Researcher: The target is a fibronectin type-III domain of human oncostatin-M-specific receptor subunit beta. The site consists of beta strands and neighbouring loops.

The target sequence is: NPFSVNFENVNATNAIMTWKVHSIRNNFTYLCQIELHGEGKMMQYNVSIKVNGEYFLSELEPATEYMARVRCADASHFWKWSEWSGQNFTTLEA

The starting design, an 88-residue minibinder, is: GKIIEIDPEEFFGFKYKDKIKDLKASYRIEGNEVYIIQDFVLKANPDVKFTYEFFIEKDDEDFDIKKNKEEIDKKFNDFISRLLKELQ

How do they fit together?

Modeller: All structures and binding outcomes here come from computed models of the complex, not from measurements. The binder's third strand pairs, backbone to backbone, with target Gln44, Asn46 and Ser48. Its helix rests against target Leu31, Asn46, Phe78 and Trp79, and its Glu33 forms a salt bridge with target Lys50. Each round mutates the parent, meaning the best binder design so far.

Researcher: The first mutation is Asp78Phe, in the helix, where the aspartate only grazes the target's own Phe78. What happens?

Modeller: It ranks about the same, so the parent stays. The new ring packs against target Phe78 and Trp79, while binder Tyr52 loses its packing on target Asn46. Gains and losses may cancel.

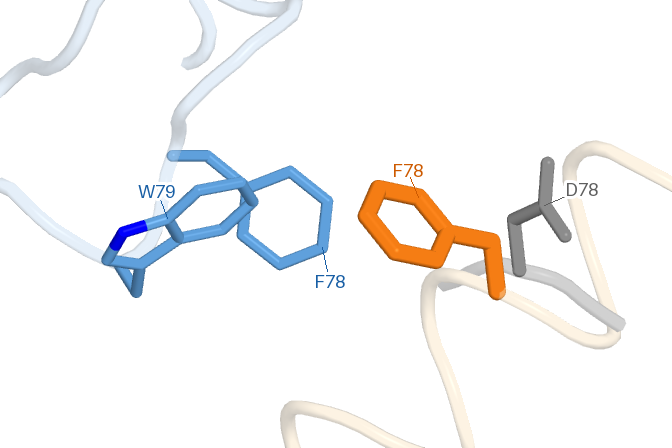
Asp78Phe is shown near target Phe78 and Trp79, with the old side chain gray, the new one orange and target residues blue. Each close-up shows one of several predicted models, with close polar atoms joined by dashes; only those that persist from model to model count as bonds in the text.

Researcher: What about Val48Phe+Arg82Leu? Val48, on the third strand, contacts target Met42, and Arg82, on the helix, lies against target Phe78 and Trp79.

Modeller: The pair ranks far worse and is dropped. No reliable pose emerges, so neither the contacts nor the mutation responsible can be identified.

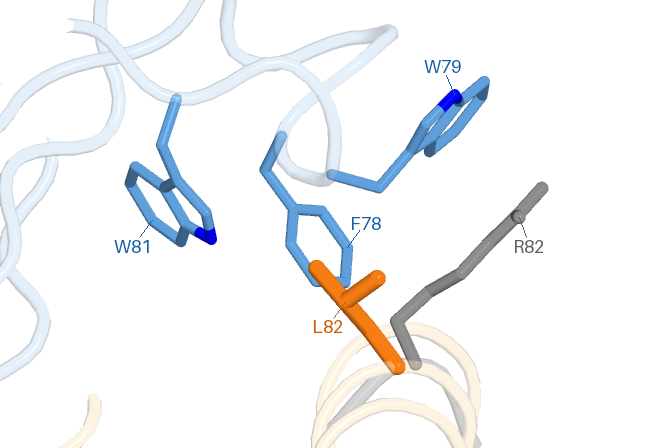
Arg82Leu is overlaid on the parent's pose beside target Phe78, Trp79 and Trp81.

Researcher: Phe50Leu changes a strand residue that rests on target Gln44. How does it fare?

Modeller: It is expected to be a much weaker binder. The model cannot place it with confidence, leaving no contacts to explain the drop.

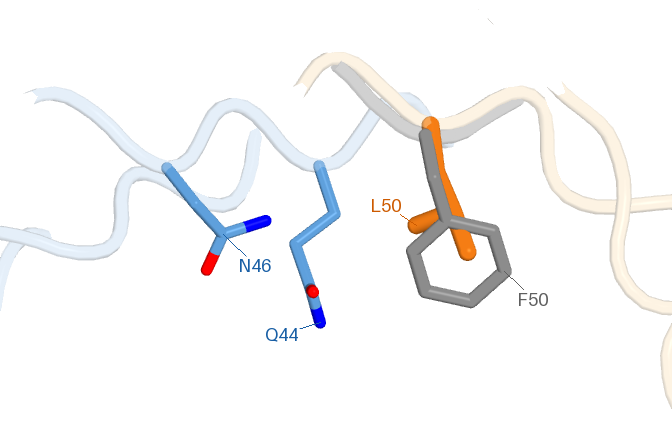
Phe50Leu is overlaid on the parent's pose near target Gln44 and Asn46.

Researcher: And Arg82Tyr, replacing the helix arginine that lies against target Phe78 and Trp79?

Modeller: That ranks better and becomes the parent. Tyrosine keeps both contacts and adds packing and a hydrogen bond with target Trp81. A ring with a polar tip probably suits this aromatic loop because it can both pack and hydrogen-bond.

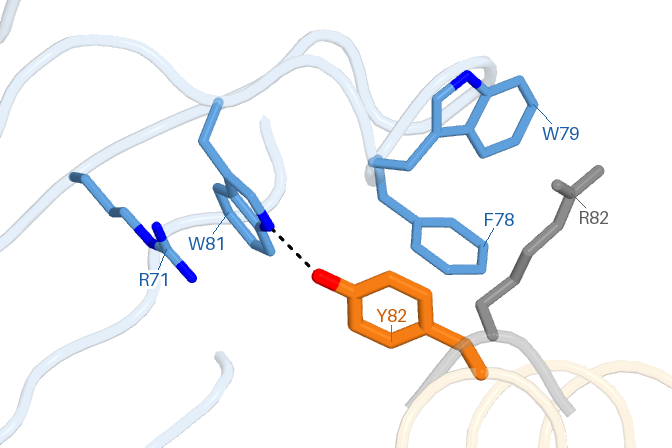
Arg82Tyr is shown with target Arg71, Phe78, Trp79 and Trp81.

Researcher: Binder Thr51 pairs through its backbone with target Gln44 and Asn46 and packs against Tyr45. What does Thr51Arg do?

Modeller: It is predicted to strengthen binding and is carried forward. Those contacts persist, and both Arg51 and binder Glu53 now hydrogen-bond to target Tyr55, although some packing on target Leu31 and Trp81 is lost. The long, positive side chain may reach Tyr55 while also steadying the nearby glutamate.

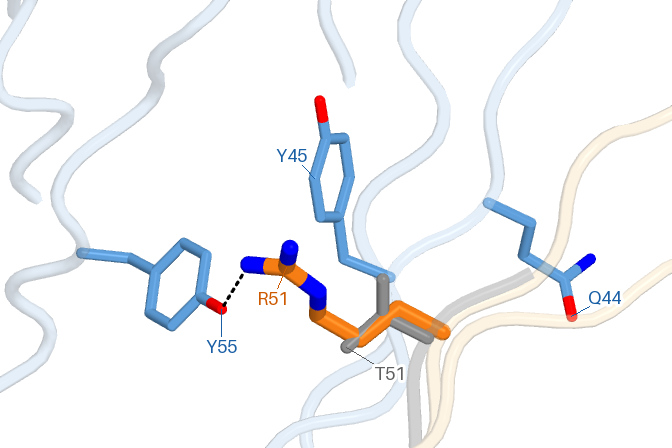
Thr51Arg appears beside target Gln44, Tyr45 and Tyr55.

Researcher: Next is Lys49Ser+Phe50Val, on the same strand. Lys49 pairs with the backbone of target Met42 and Gln44 and leans on Met43, while Phe50 rests on target Gln44.

Modeller: This variant ranks better and takes over as parent. Ser49 keeps the backbone bonds without the Met43 packing, and Val50 only brushes target Gln44 and Asn46. The contacts do not explain the gain, and neither mutation can be credited alone.

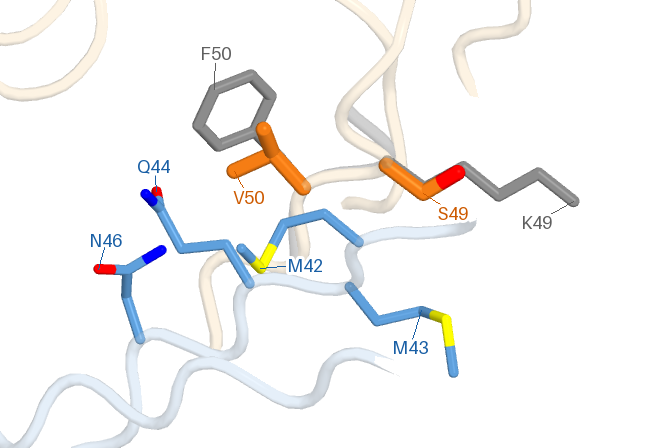
Lys49Ser+Phe50Val is shown with target Met42, Met43, Gln44 and Asn46.

Researcher: What of Asp47Tyr+Tyr52Ser? Asp47, in a loop, lightly touches target Met42, and Tyr52, on the strand, skims target Leu31 and Asn46.

Modeller: Together they are predicted to weaken binding greatly. Tyr47 packs against target Lys41 and pairs with the Met42 backbone, and Ser52 hydrogen-bonds to target Asn46. However, binder Arg51 loses hydrogen bonds to target Asn46 and Tyr55, and binder Glu53 comes off target Val47. The new contacts apparently cannot make up for disturbing the middle of the strand.

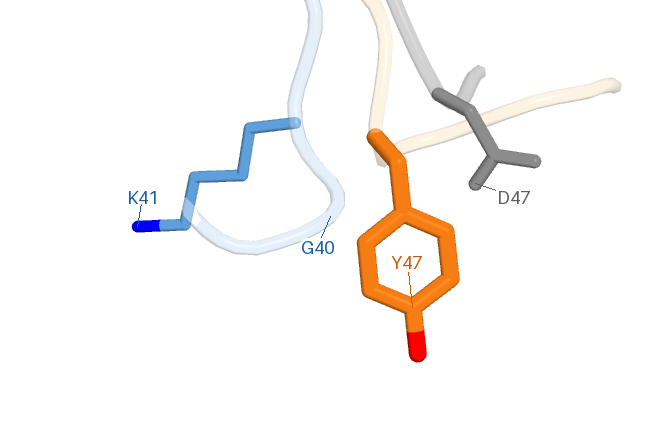
Asp47Tyr is drawn next to target Gly40 and Lys41.

Researcher: Asp47Met+Val50Ser changes that loop residue again, along with the valine that brushes target Gln44 and Asn46. What is the result?

Modeller: Predicted binding is essentially unchanged, and the parent stays. Met47 scarcely meets target Gly40 and Met42, and Ser50 scarcely meets target Gln44, suggesting that neither side chain contributes much here.

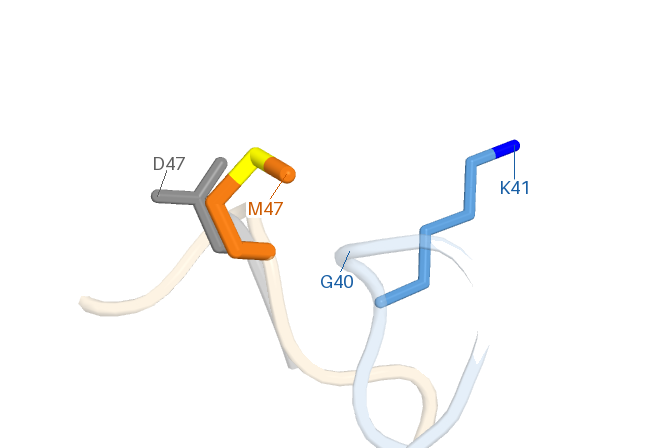
Asp47Met is drawn next to target Gly40 and Lys41.

Researcher: Further along the strand comes Phe54Ile+Glu57Arg. Phe54 grazes target Ser48, and Glu57 has no lasting target contact.

Modeller: It ranks about level with the parent and is not kept. Ile54 makes no steady contact, and Arg57 puts a positive charge near target Lys50, which is also positive. Binder Glu53 loses its bond to target Tyr55, but binder Asp47 gains a backbone bond to target Met42. These and other shifts may balance out.

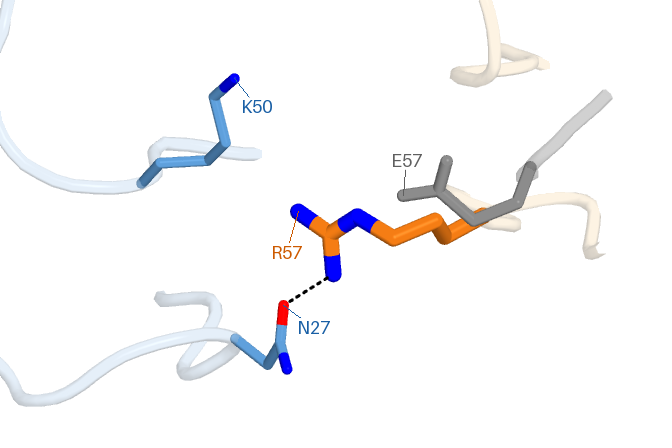
Glu57Arg appears with target Asn27 and Lys50.

Researcher: What does Tyr52Ser do by itself, removing the ring that skims target Leu31 and Asn46?

Modeller: It ranks far worse. Ser52 hardly reaches Asn46, and again binder Arg51 loses target Tyr55 and binder Glu53 loses target Val47. The tyrosine may support the strand's position despite making little direct contact. This mutation could also account for the earlier drop when it was paired with Asp47Tyr.

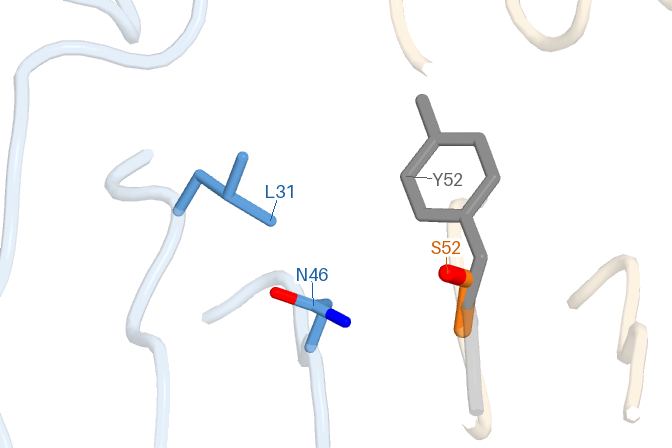
Tyr52Ser is shown beside target Leu31 and Asn46.

Researcher: On the helix, Tyr82 packs against target Phe78 and Trp79 and hydrogen-bonds to Trp81. How does Tyr82Gln compare?

Modeller: It is expected to be a weaker binder, so tyrosine stays. Glutamine still contacts Phe78 and Trp79 but lacks the bond to Trp81, which binder Glu86 now makes. A flexible amide probably matches these aromatic side chains less well than a ring does.

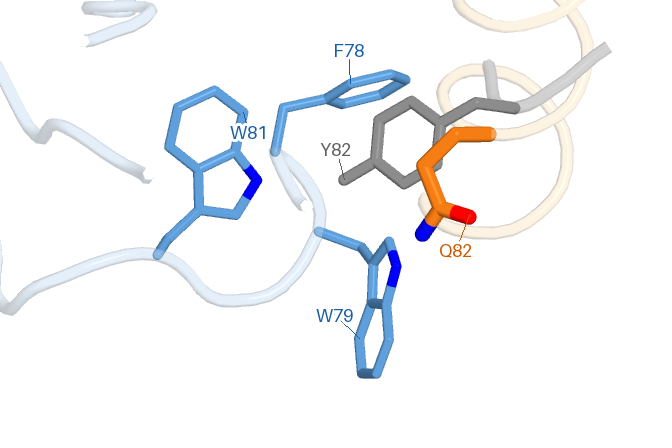
Tyr82Gln is shown with target Phe78, Trp79 and Trp81.

Researcher: And Arg51Gly? Besides pairing with the target strand, the arginine lies on target Tyr45 and bonds to Tyr55.

Modeller: That is predicted to weaken binding sharply. The backbone bonds survive, but both side-chain contacts go, as does the bond from binder Glu53 to target Tyr55. Backbone pairing alone seems insufficient, and glycine's flexibility may also loosen the strand.

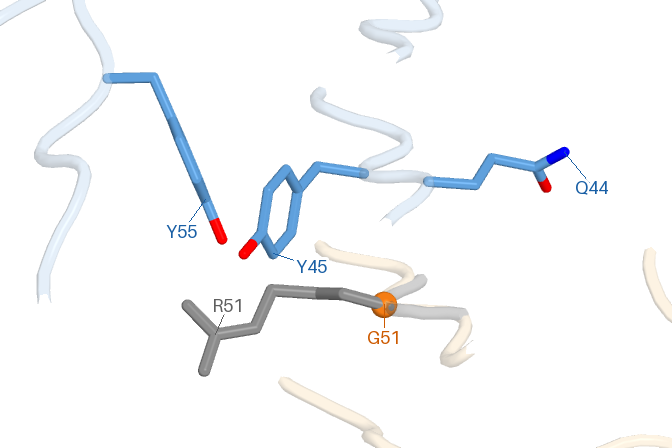
Arg51Gly appears beside target Gln44, Tyr45 and Tyr55.

Researcher: Phe79His alters a helix residue that sits against target Asn46. Where does it rank?

Modeller: Far worse than the parent. The histidine contacts target Phe78 instead, while binder Tyr52 and Leu83 pack against Asn46. A smaller, more polar ring may be a poor fit where the helix meets the paired strands.

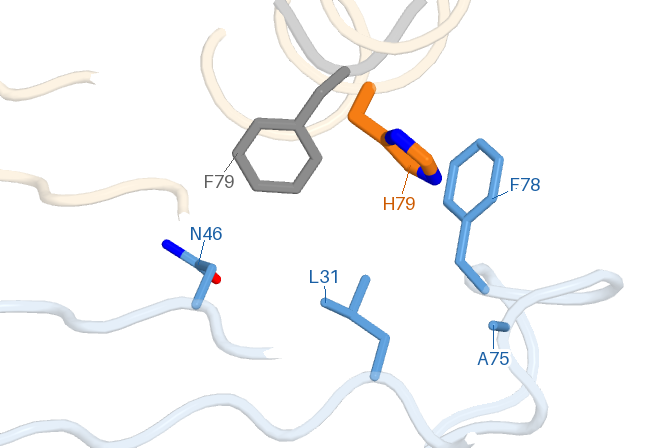
Phe79His is drawn among target Leu31, Asn46, Ala75 and Phe78.

Researcher: One helical turn along, Leu83 only just touches target Gln44. What follows from Leu83Pro?

Modeller: The variant is expected to be a far weaker binder. Pro83 packs against target Asn46, but binder Tyr82 loses its bond to target Trp81, and binder Glu53 leaves target Val47. Proline cannot donate a backbone hydrogen bond, so it probably distorts the helix next to Tyr82.

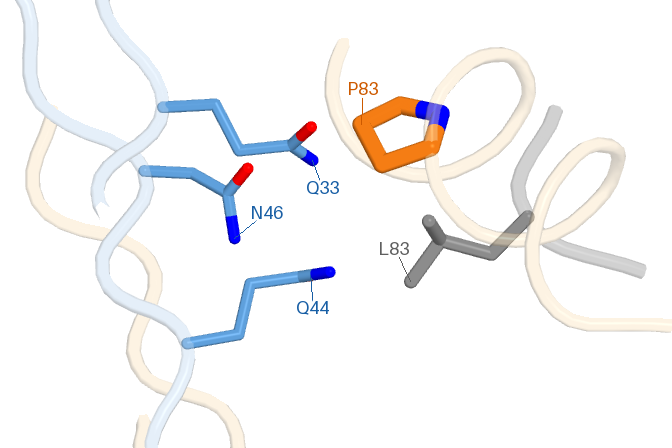
Leu83Pro is shown near target Gln33, Gln44 and Asn46.

Researcher: Consider Val48Asn+Glu53Lys, on the strand. Val48 contacts target Met42. Glu53 pairs with target Asn46 and Ser48, packs against Val47 and Tyr55, and hydrogen-bonds to that tyrosine.

Modeller: It ranks far worse, with no dependable pose. Making a hydrophobic contact polar could hurt, as could reversing the charge beside binder Arg51, but this round cannot separate the two.

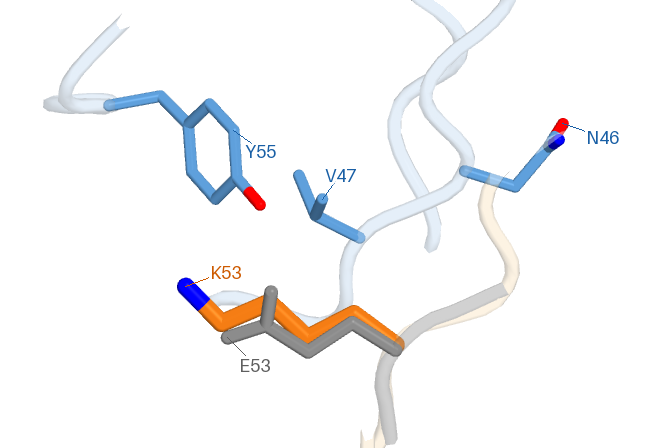
Glu53Lys is overlaid on the parent's pose with target Asn46, Val47 and Tyr55.

Researcher: Arg51Tyr puts a ring where the arginine meets target Tyr45 and Tyr55. What is predicted?

Modeller: Binding is predicted to weaken greatly. The binder's placement is too uncertain to read contacts from. Possibly a rigid, neutral ring cannot reproduce the arginine's flexible reach and charge.

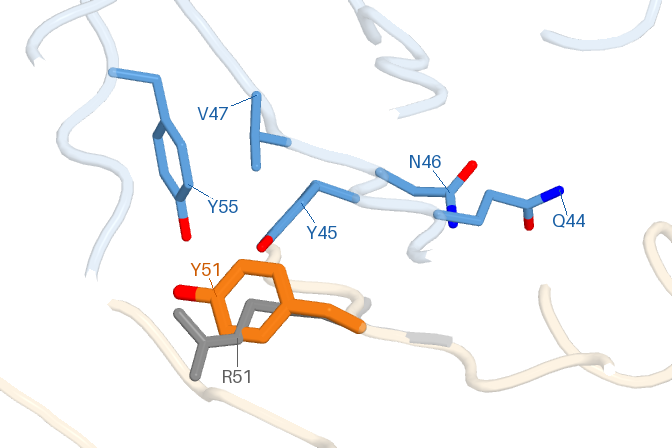
Arg51Tyr is overlaid on the parent's pose among target Gln44, Tyr45, Asn46, Val47 and Tyr55.

Researcher: How about Ser49Pro+Tyr52Glu? Ser49 makes backbone bonds with target Met42 and Gln44, and Tyr52 skims target Leu31 and Asn46.

Modeller: The combination ranks far worse. Pro49 packs against target Met43 and keeps the Gln44 bond but loses the one to Met42, consistent with its missing amide hydrogen. Glu52 only grazes target Asn46. Proline need not be the cause, since replacing Tyr52 with serine is very costly by itself.

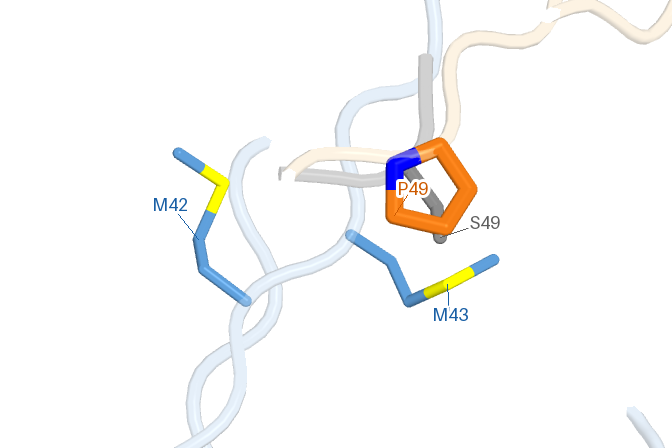
Ser49Pro is drawn beside target Met42 and Met43.

Researcher: And Arg51Gln, with a neutral amide replacing the arginine that contacts target Tyr45 and Tyr55?

Modeller: It is expected to be a much weaker binder. Glutamine retains the arginine's contacts, yet binder Glu53 loses its packing on target Val47, its backbone bond to Ser48 and its hydrogen bond to Tyr55. This suggests that arginine matters partly by holding Glu53 in place, perhaps through charge attraction that threonine, glycine, tyrosine and glutamine cannot offer.

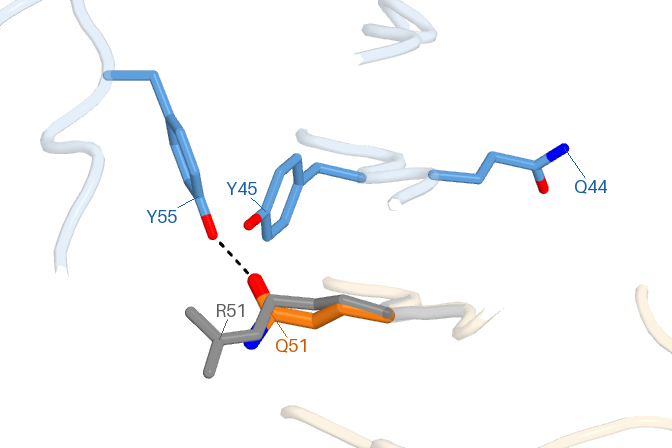
Arg51Gln appears beside target Gln44, Tyr45 and Tyr55.

Researcher: Which design ranks best overall?

Modeller: The one carrying Lys49Ser+Phe50Val+Thr51Arg+Arg82Tyr. It ranks far better than the start, and its interface is predicted with confidence.

Its sequence is: GKIIEIDPEEFFGFKYKDKIKDLKASYRIEGNEVYIIQDFVLKANPDVSVRYEFFIEKDDEDFDIKKNKEEIDKKFNDFISYLLKELQ

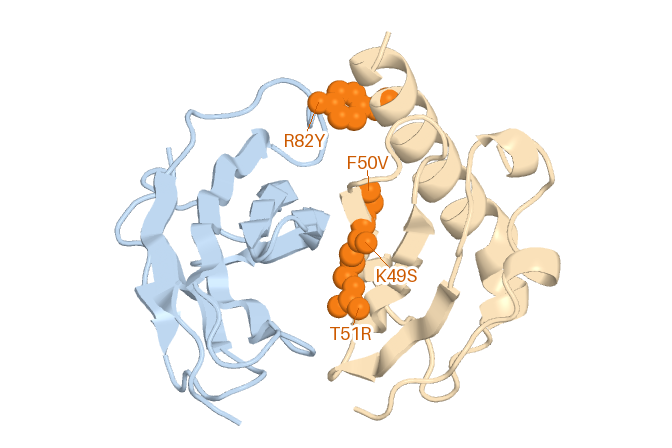
The whole final complex is shown with the target pale blue, the binder pale orange and the side chains that differ from the start as orange spheres.

Researcher: What does this target want from a binder, then?

Modeller: The predictions favor a strand whose positions 49, 51 and 53 pair with the target backbone from Met42 to Ser48. Arginine at 51 and glutamate at 53 appear to work together, covering target Tyr45 and Val47 and both bonding to Tyr55. At one end, hydrophobic binder Val48 meets target Met42. At the other, binder Phe55 packs against target Thr29, Ser48 and Lys50, and acidic binder Glu33 pairs with that lysine, though neither residue is varied here.

On the helix, they favor phenylalanine at 79, against target Asn46, and tyrosine at 82, for the target's loop of Phe78, Trp79 and Trp81. Binder Tyr52 is worth keeping despite its light contact. Serine at 49 and valine at 50 are favored as a pair, although leucine at 50 ranks far worse in the starting design. Positions 47, 54, 57 and 78 tolerate some changes without a predicted gain.

The predictions argue against replacing binder Arg51, putting smaller polar residues at 52, 79 or 82, and introducing proline into the helix. Proline in the pairing strand and a positive charge at 53 are also suspect, though each appears only alongside another mutation.